The target was a toxin, or possibly one domain of it: MKRFEWDKAKNAKLKKERGIGFEDITAAILLGDLMDVIGHHNPDKYPNQNVYVVKIEDYIYLVPFVEDEEKKFLKTIYPSRKMTKKYVTERKKL

The starting design was a 63-residue minibinder: MEELKNFVREVFKDPPEDVSKSDIEDLLSETSKEDFVFDAYNIIQFTPEGGEKAAEELERLAQ

Backbone model:
């Protein structure tokens, strides 16, 4: 029930620089391509800070977000070669 | 706070391919210590070379 939100200027910048925006992330999550959710390693101190691990076209994107009672605020999108190797490349070889 | 930002600047003096100048600029503009540490930890730890060690040092400095 919580909504995804983000900074519109940041979203536009991500689209211009990388060709991927937060809409692509939310669509992938809804389609079941959320591979993992990584919590903060100190969850007692930072319980609302998490990272989505999202697969899009066989590549992994990391999406840090903060969560409150009403929304999940997506901060940015990082492509990750390391996590792509772990979640996509290595799993295909099995 | 400035010590943490200086550490991140040094780590990304020659940034890896996955990290853009825009990502670093956005990170350094963060004013909350907690948000900065969260954002920096996540970007550093997932870089291919030496990222885990640098992420541990970041957390040590943040204490």
């Amino acid at each position: 029930m919580k909504r995804f939100e983000w900074d519109k200027a940041k979203n536009a910048k991500l689209k211009k620089e990388r060709g991927i925006g937060f809409e692509d992330i939310t669509a992938a999550i809804l389609l079941g391509d959320l591979m993992d959710v990584i919590g903060h390693h100190n969850p007692d101190k930072y319980p609302n800070q998490n990272v989505y691990v999202v697969k899009i076209e066989d590549y992994i994107y990391l999406v840090p977000f903060v969560e409150d009672e009403e929304k999940k605020f997506l901060k940015t999108i990082y492509p990750s070669r390391k996590m792509t190797k772990k979640y996509v490349t290595e799993r295909k070889k099995l | 706070m400035e010590e943490l930002k200086n550490f991140v600047r040094e780590v990304f003096k020659d940034p890896p391919e996955d990290v853009s100048k825009s990502d670093i600029e956005d990170l350094l503009s963060e004013t909350s210590k907690e948000d900065f540490v969260f954002d920096a930890y996540n970007i550093i730890q997932f870089t291919p070379e030496g990222g885990e060690k640098a992420a541990e040092e970041l957390e040590r400095l943040a204490q």

The site combined nonpolar strand residues of the target (Ile38, Val51, Leu62, Pro64) with loops bearing His40, His41 and Tyr78 and many basic side chains, including Lys10, Lys13, Lys75, Arg81 and Lys82. The binder met it mainly through helix 3, with further contacts from helices 2 and 4 and a loop. Every structure described here, and every gain, loss or tie, was estimated by computation rather than measured. Each round made one change to the parent sequence, meaning the best design up to that point.

Round 1, Phe38→Leu in binder helix 3, was disfavored by the calculation. The phenylalanine ring had rested against target His40, Gln49, Asn50, Val51 and Pro64, and with leucine the binder could not be placed reliably. A smaller, branched side chain probably could not cover the same surface.

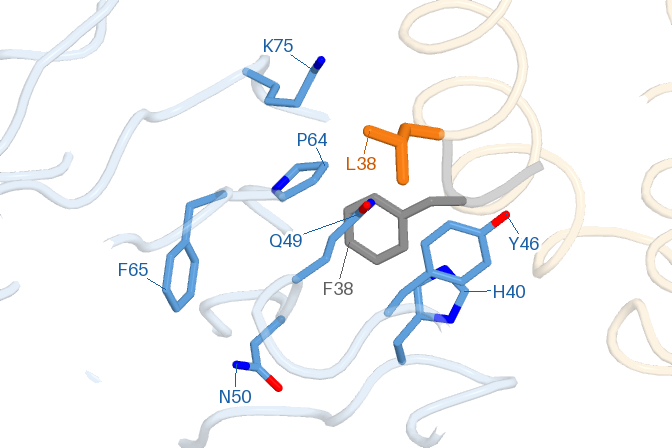
Phe38→Leu, with the old side chain in gray, the new one in orange and target residues, including His40, Gln49 and Pro64, in blue. Only one of the repeated predictions is pictured each time, with dashes for its possible hydrogen bonds; the description keeps to bonds found in a majority of the models.

In round 2, Ile43→Leu in helix 3 increased predicted affinity and entered the parent sequence. Both residues lay against target Tyr78, but leucine added a backbone hydrogen bond to it. Backbone hydrogen bonds also appeared from binder Phe46 and Pro48 to target Ser80 and Lys82, respectively, although binder Asp23 lost touch with target Tyr78. Moving the side-chain branch away from the backbone may have let the helix settle more closely.

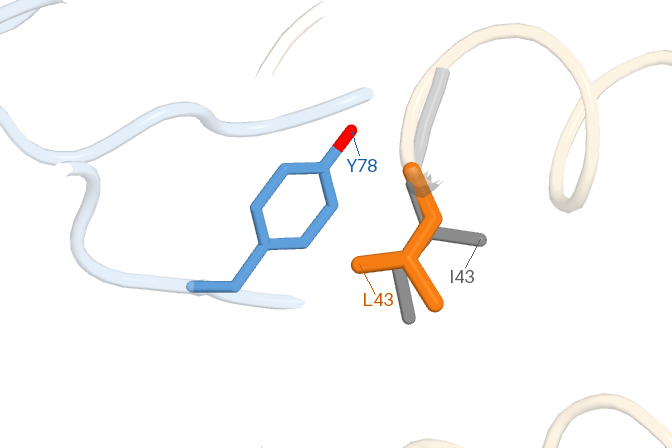
Ile43→Leu beside target Tyr78.

Round 3 tried Asp18→Tyr in the loop before helix 2, and predicted affinity decreased sharply. Aspartate had fitted against target Pro79, Ser80 and Arg81 and hydrogen-bonded to the Arg81 backbone. The variant gave no trustworthy binding arrangement, perhaps because a bulky ring could not stand in for a short acceptor so near the target's main chain.

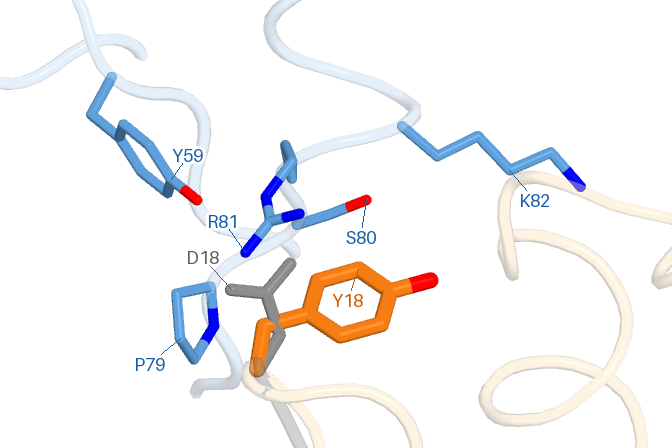
Asp18→Tyr near target Pro79, Ser80 and Arg81, with the variant laid onto the earlier design's pose.

With Ser22→Lys in helix 2, the modelled interaction got much weaker in round 4. Serine had hydrogen-bonded to target Lys13 and Glu17, whereas lysine left the binder's placement uncertain. Crowding and repulsion from target Lys13 were both plausible causes.

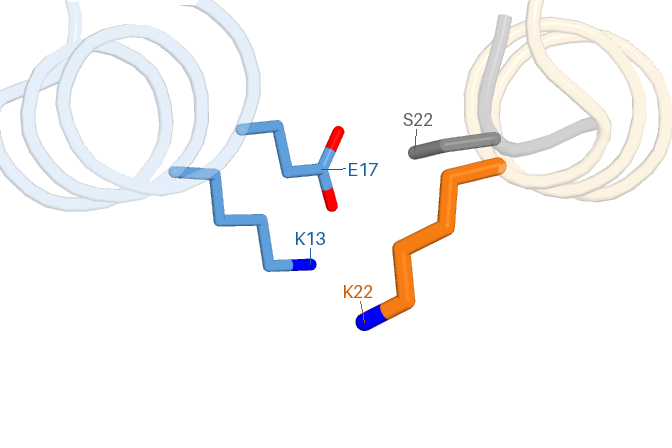
Ser22→Lys with target Lys13 and Glu17.

The calculation favored Asp39→Leu in helix 3 in round 5, and the change was kept. A salt bridge to target Lys75 gave way to packing against both Lys75 and Pro64. Binder Phe38 also shifted from target Lys75 to Phe65, and binder Glu17 lost its salt bridge to target Arg81. Covering the proline and the lysine's hydrocarbon stem was apparently worth more than pairing charges here.

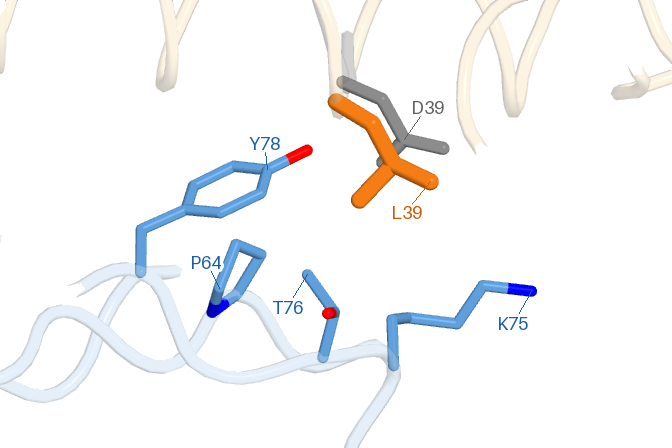
Asp39→Leu among target Pro64, Lys75, Thr76 and Tyr78.

Round 6, Asp26→Ser in helix 2, left predicted affinity about the same, so aspartate stayed. Its salt bridges to target Lys10 and Lys13 were replaced in the variant by a hydrogen bond to Lys10, and binder Ser22 lost its bond to target Lys13. These charge pairs seemed to add little, as is common where water competes for them.

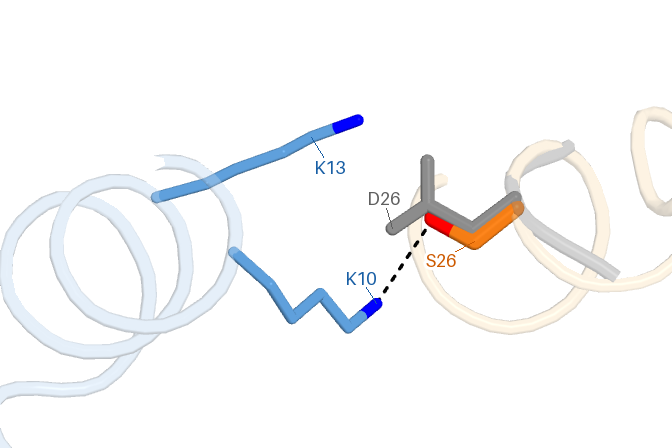
Asp26→Ser facing target Lys10 and Lys13.

In round 7, Asn42→Val in helix 3 made the modelled interaction stronger and was carried forward. Asparagine had only grazed target Val51, while valine nestled against Val51, Leu62, Pro64 and Tyr78. The salt bridge from binder Glu17 to target Arg81 also returned. A compact hydrocarbon likely suited this nonpolar patch better than an amide in need of hydrogen-bond partners.

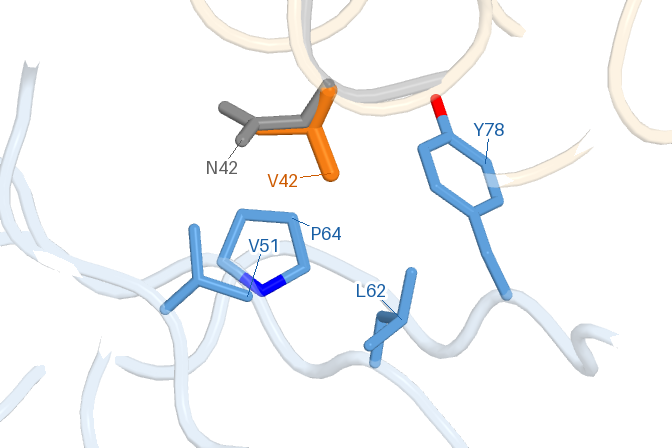
Asn42→Val with target Val51, Leu62, Pro64 and Tyr78.

Glu17→Trp, a change to the binder loop in round 8, was expected to hurt. Glutamate had paired with target Arg81, but tryptophan found no lasting partner, and the backbone hydrogen bond between binder Pro48 and target Lys82 disappeared. The large ring apparently offered nothing in return for the lost charge.

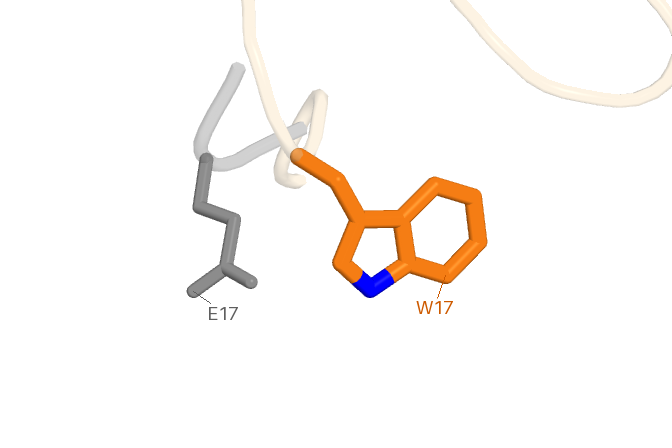
Glu17→Trp, with the old binder laid onto the new pose.

Predicted affinity decreased in round 9 with Glu34→Gln in helix 3. Glutamate had leaned on target Tyr46 and hydrogen-bonded to Gln49, whereas glutamine merely brushed Gln49. Binder Gln45 and Pro48 lost their backbone bonds to target Lys82, though binder Asp18 and Tyr41 gained contacts. Since the two side chains are similar in size, the carboxylate itself probably mattered.

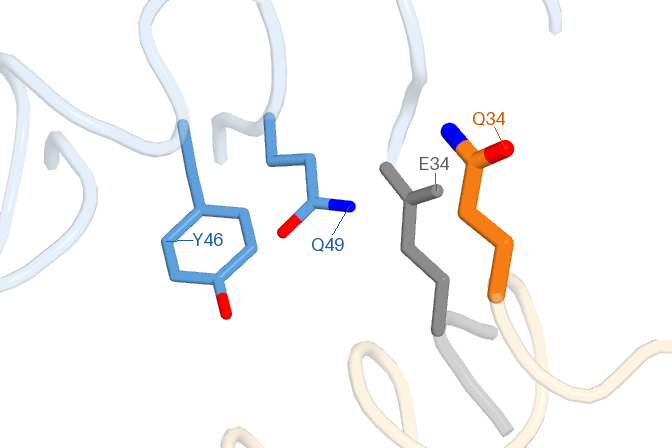
Glu34→Gln beside target Tyr46 and Gln49.

Round 10 introduced Val42→Trp, which the calculation disfavored. Tryptophan kept contact with target Val51 but reached toward Ile38 and Gly39, leaving Leu62, Pro64 and Tyr78. Binder Phe46 lost its contact with target Ile38, and binder Glu17 its salt bridge. The indole seemed too large for the space valine had filled.

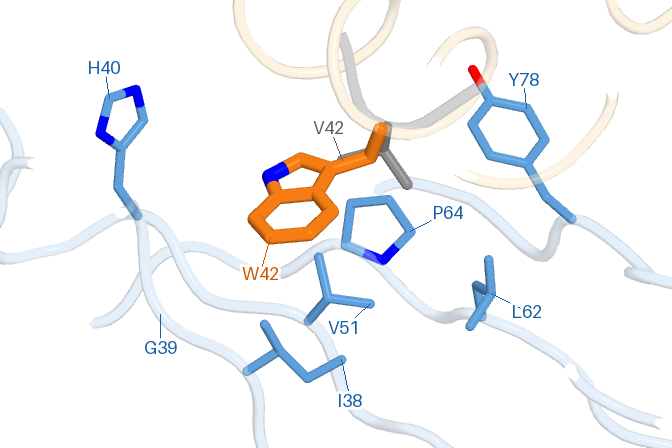
Val42→Trp among target Ile38, Gly39, Val51, Leu62 and Pro64.

In round 11, Val42→Tyr weakened the modelled interaction, and valine remained. Tyrosine touched target Val51 and hydrogen-bonded to the Gly39 backbone, but it too gave up Leu62, Pro64 and Tyr78. The new bond apparently could not make up for a close nonpolar fit.

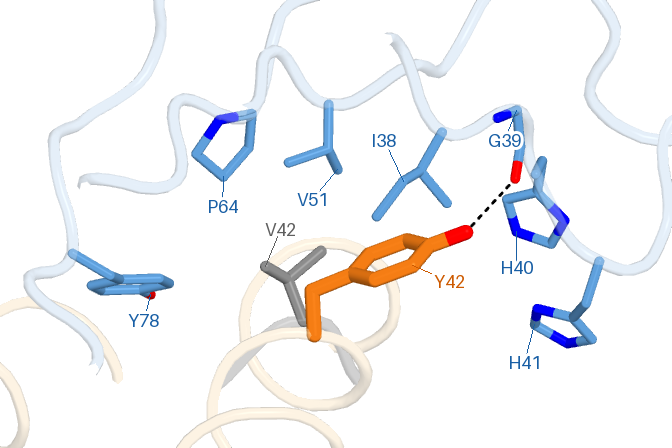
Val42→Tyr near target Gly39, Val51, Pro64 and Tyr78.

Round 12, Phe38→Asn, was strongly disfavored by the calculation. In this parent sequence the ring lay against target Gln49, Pro64 and Phe65, while asparagine touched His40 and Gln49 and hydrogen-bonded to the latter. Binder Val42 also lost target Val51, and binder Phe46 lost target Ile38 and its backbone bond to Ser80. The ring may therefore have helped seat the rest of helix 3.

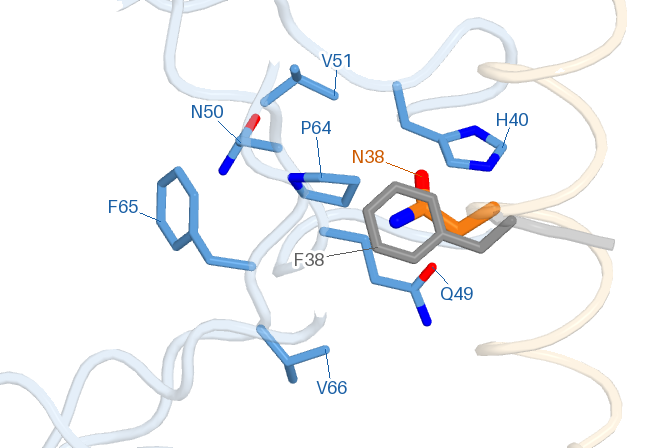
Phe38→Asn with target His40, Gln49, Pro64 and Phe65.

Glu59→Leu in helix 4 was expected to help in round 13, and it joined the parent sequence. Either side chain rested on target His41, and the only new contact was between binder Phe38 and target Val51. The contacts explained little, though leucine may have been easier than a charged group to shield from water against the histidine.

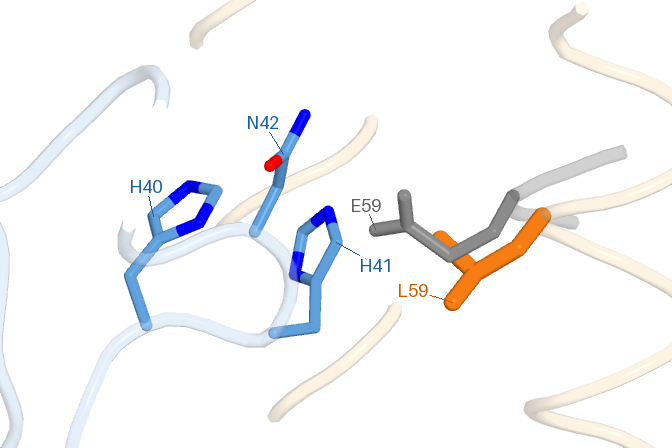
Glu59→Leu beside target His40, His41 and Asn42.

In round 14, Glu49→Phe in the loop after helix 3 made no clear difference to predicted affinity and was not kept. Glutamate had scarcely reached target Lys82, while phenylalanine lay along Arg81, Lys82 and Lys85. Extra contact with such flexible, charged side chains apparently counted for little.

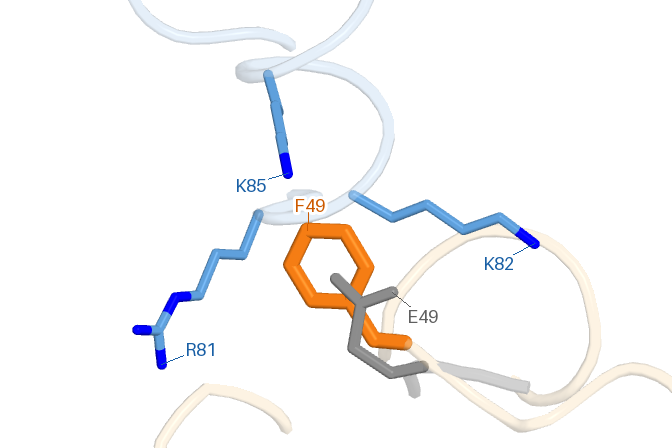
Glu49→Phe with target Arg81, Lys82 and Lys85.

Round 15 tested Asp26→Ala, and the modelled interaction was essentially unchanged, leaving the parent sequence as it was. Alanine gave up the salt bridges to target Lys10 and Lys13 and made only glancing contact with Lys10. As with serine, the result suggested that those bridges were dispensable.

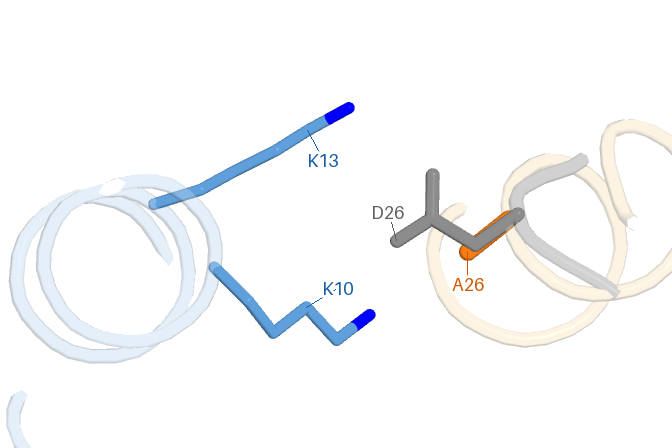
Asp26→Ala near target Lys10 and Lys13.

Phe38→Tyr was neutral in the calculation in round 16, so phenylalanine stayed. Tyrosine retained packing against target His40, Gln49 and Pro64, and traded that against Asn50 and Val51 for hydrogen bonds to the backbones of Asn50 and Phe65. Set beside leucine and asparagine, this pointed to the aromatic ring as the important feature.

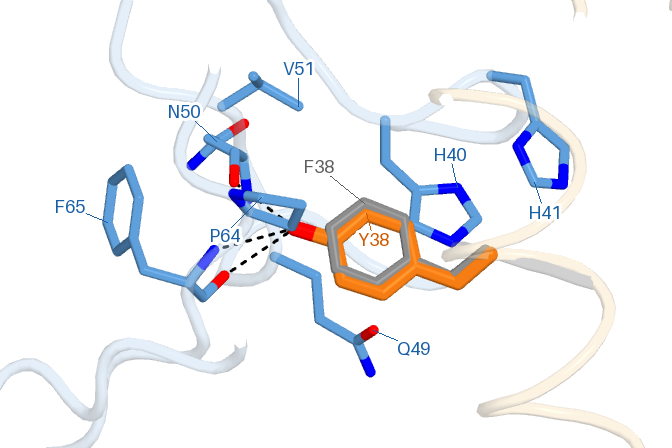
Phe38→Tyr among target His40, Gln49, Asn50, Pro64 and Phe65.

In round 17, Tyr41→Trp in helix 3 held predicted affinity roughly level and was not adopted. Tyrosine had contacted target His41, and tryptophan extended to His40 as well, while binder Phe38 picked up target Phe65. The smaller ring seemed sufficient.

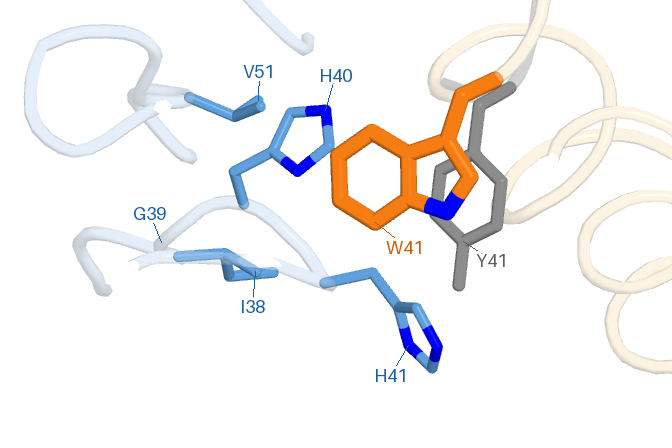
Tyr41→Trp beside target His40 and His41.

With Asp35→Ser in helix 3, predicted affinity increased in round 18, and the variant became the parent sequence. The salt bridge to target Lys75 turned into a hydrogen bond, and binder Phe38 gained contact with that lysine. A small, neutral side chain may have made room for this packing while still offering the lysine a polar partner.

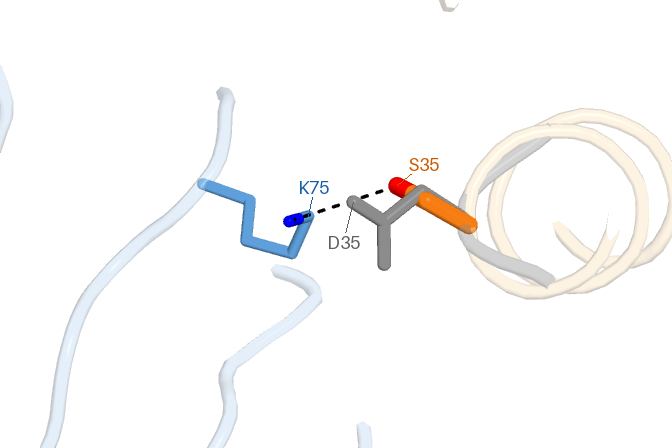
Asp35→Ser facing target Lys75.

Round 19 applied Phe38→Asn to the updated parent sequence, and the modelled interaction got weaker. The ring had spanned target His40, Gln49, Asn50, Val51, Pro64 and Lys75, whereas asparagine only touched His40 and hydrogen-bonded to Gln49. Binder Val42 lost target Leu62 and Pro64, again suggesting that the ring supported its neighbor's fit.

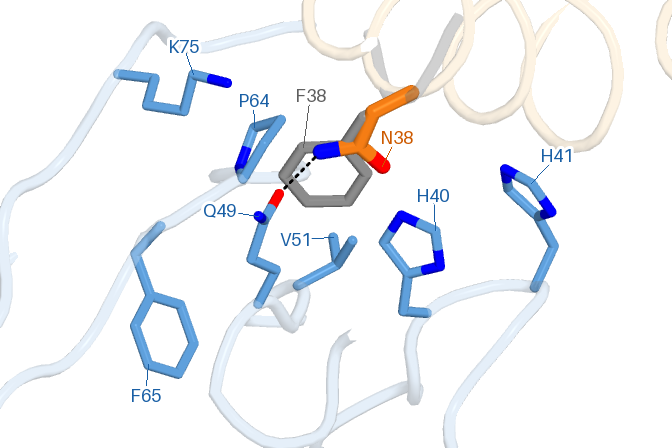
Phe38→Asn near target His40, Gln49, Val51, Pro64 and Lys75.

The best design overall was the one from round 18: MEELKNFVREVFKDPPEDVSKSDIEDLLSETSKESFVFLAYVLIQFTPEGGEKAAEELLRLAQ

It carried Asp35→Ser, Asp39→Leu, Asn42→Val, Ile43→Leu and Glu59→Leu. The calculation favored it over the starting design by a wide margin, and its interface was predicted with confidence.

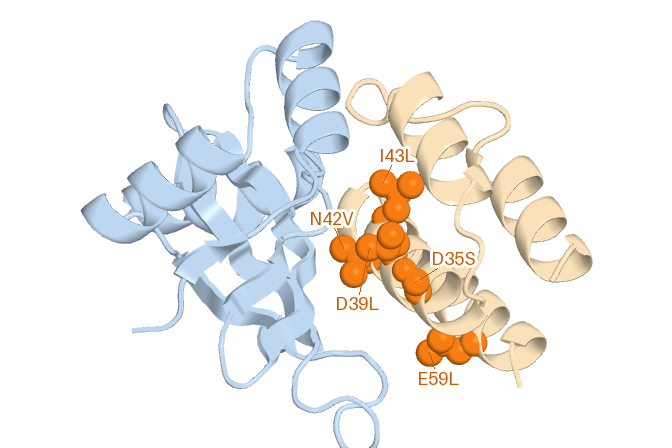
The whole final complex, with the target in pale blue, the binder in pale orange and the side chains that differ from the start as orange spheres.

Taken together, the predictions favored a binder whose helix 3 presented a closely fitted nonpolar face. That meant an aromatic ring at position 38, a compact valine at 42 against target Val51, Leu62, Pro64 and Tyr78, and leucines at 39 and 43. Binder Phe46 extended this face to target Ile38, Leu62 and Met83, but was never varied. Neutral residues were preferred to acids at binder positions 35 and 39, despite the charge on target Lys75, and leucine was preferred at 59, opposite target His41.

Around that core, the predictions favored keeping binder Glu17, Asp18, Ser22 and Glu34 with their polar contacts, although each was compared with only one alternative. Binder positions 26, 41 and 49 tolerated the changes tried without gaining from them. The changes to avoid, by these estimates, were removing the ring at 38, placing large aromatics at 17, 18 or 42, putting lysine at 22, and replacing the acid at 34 with its amide.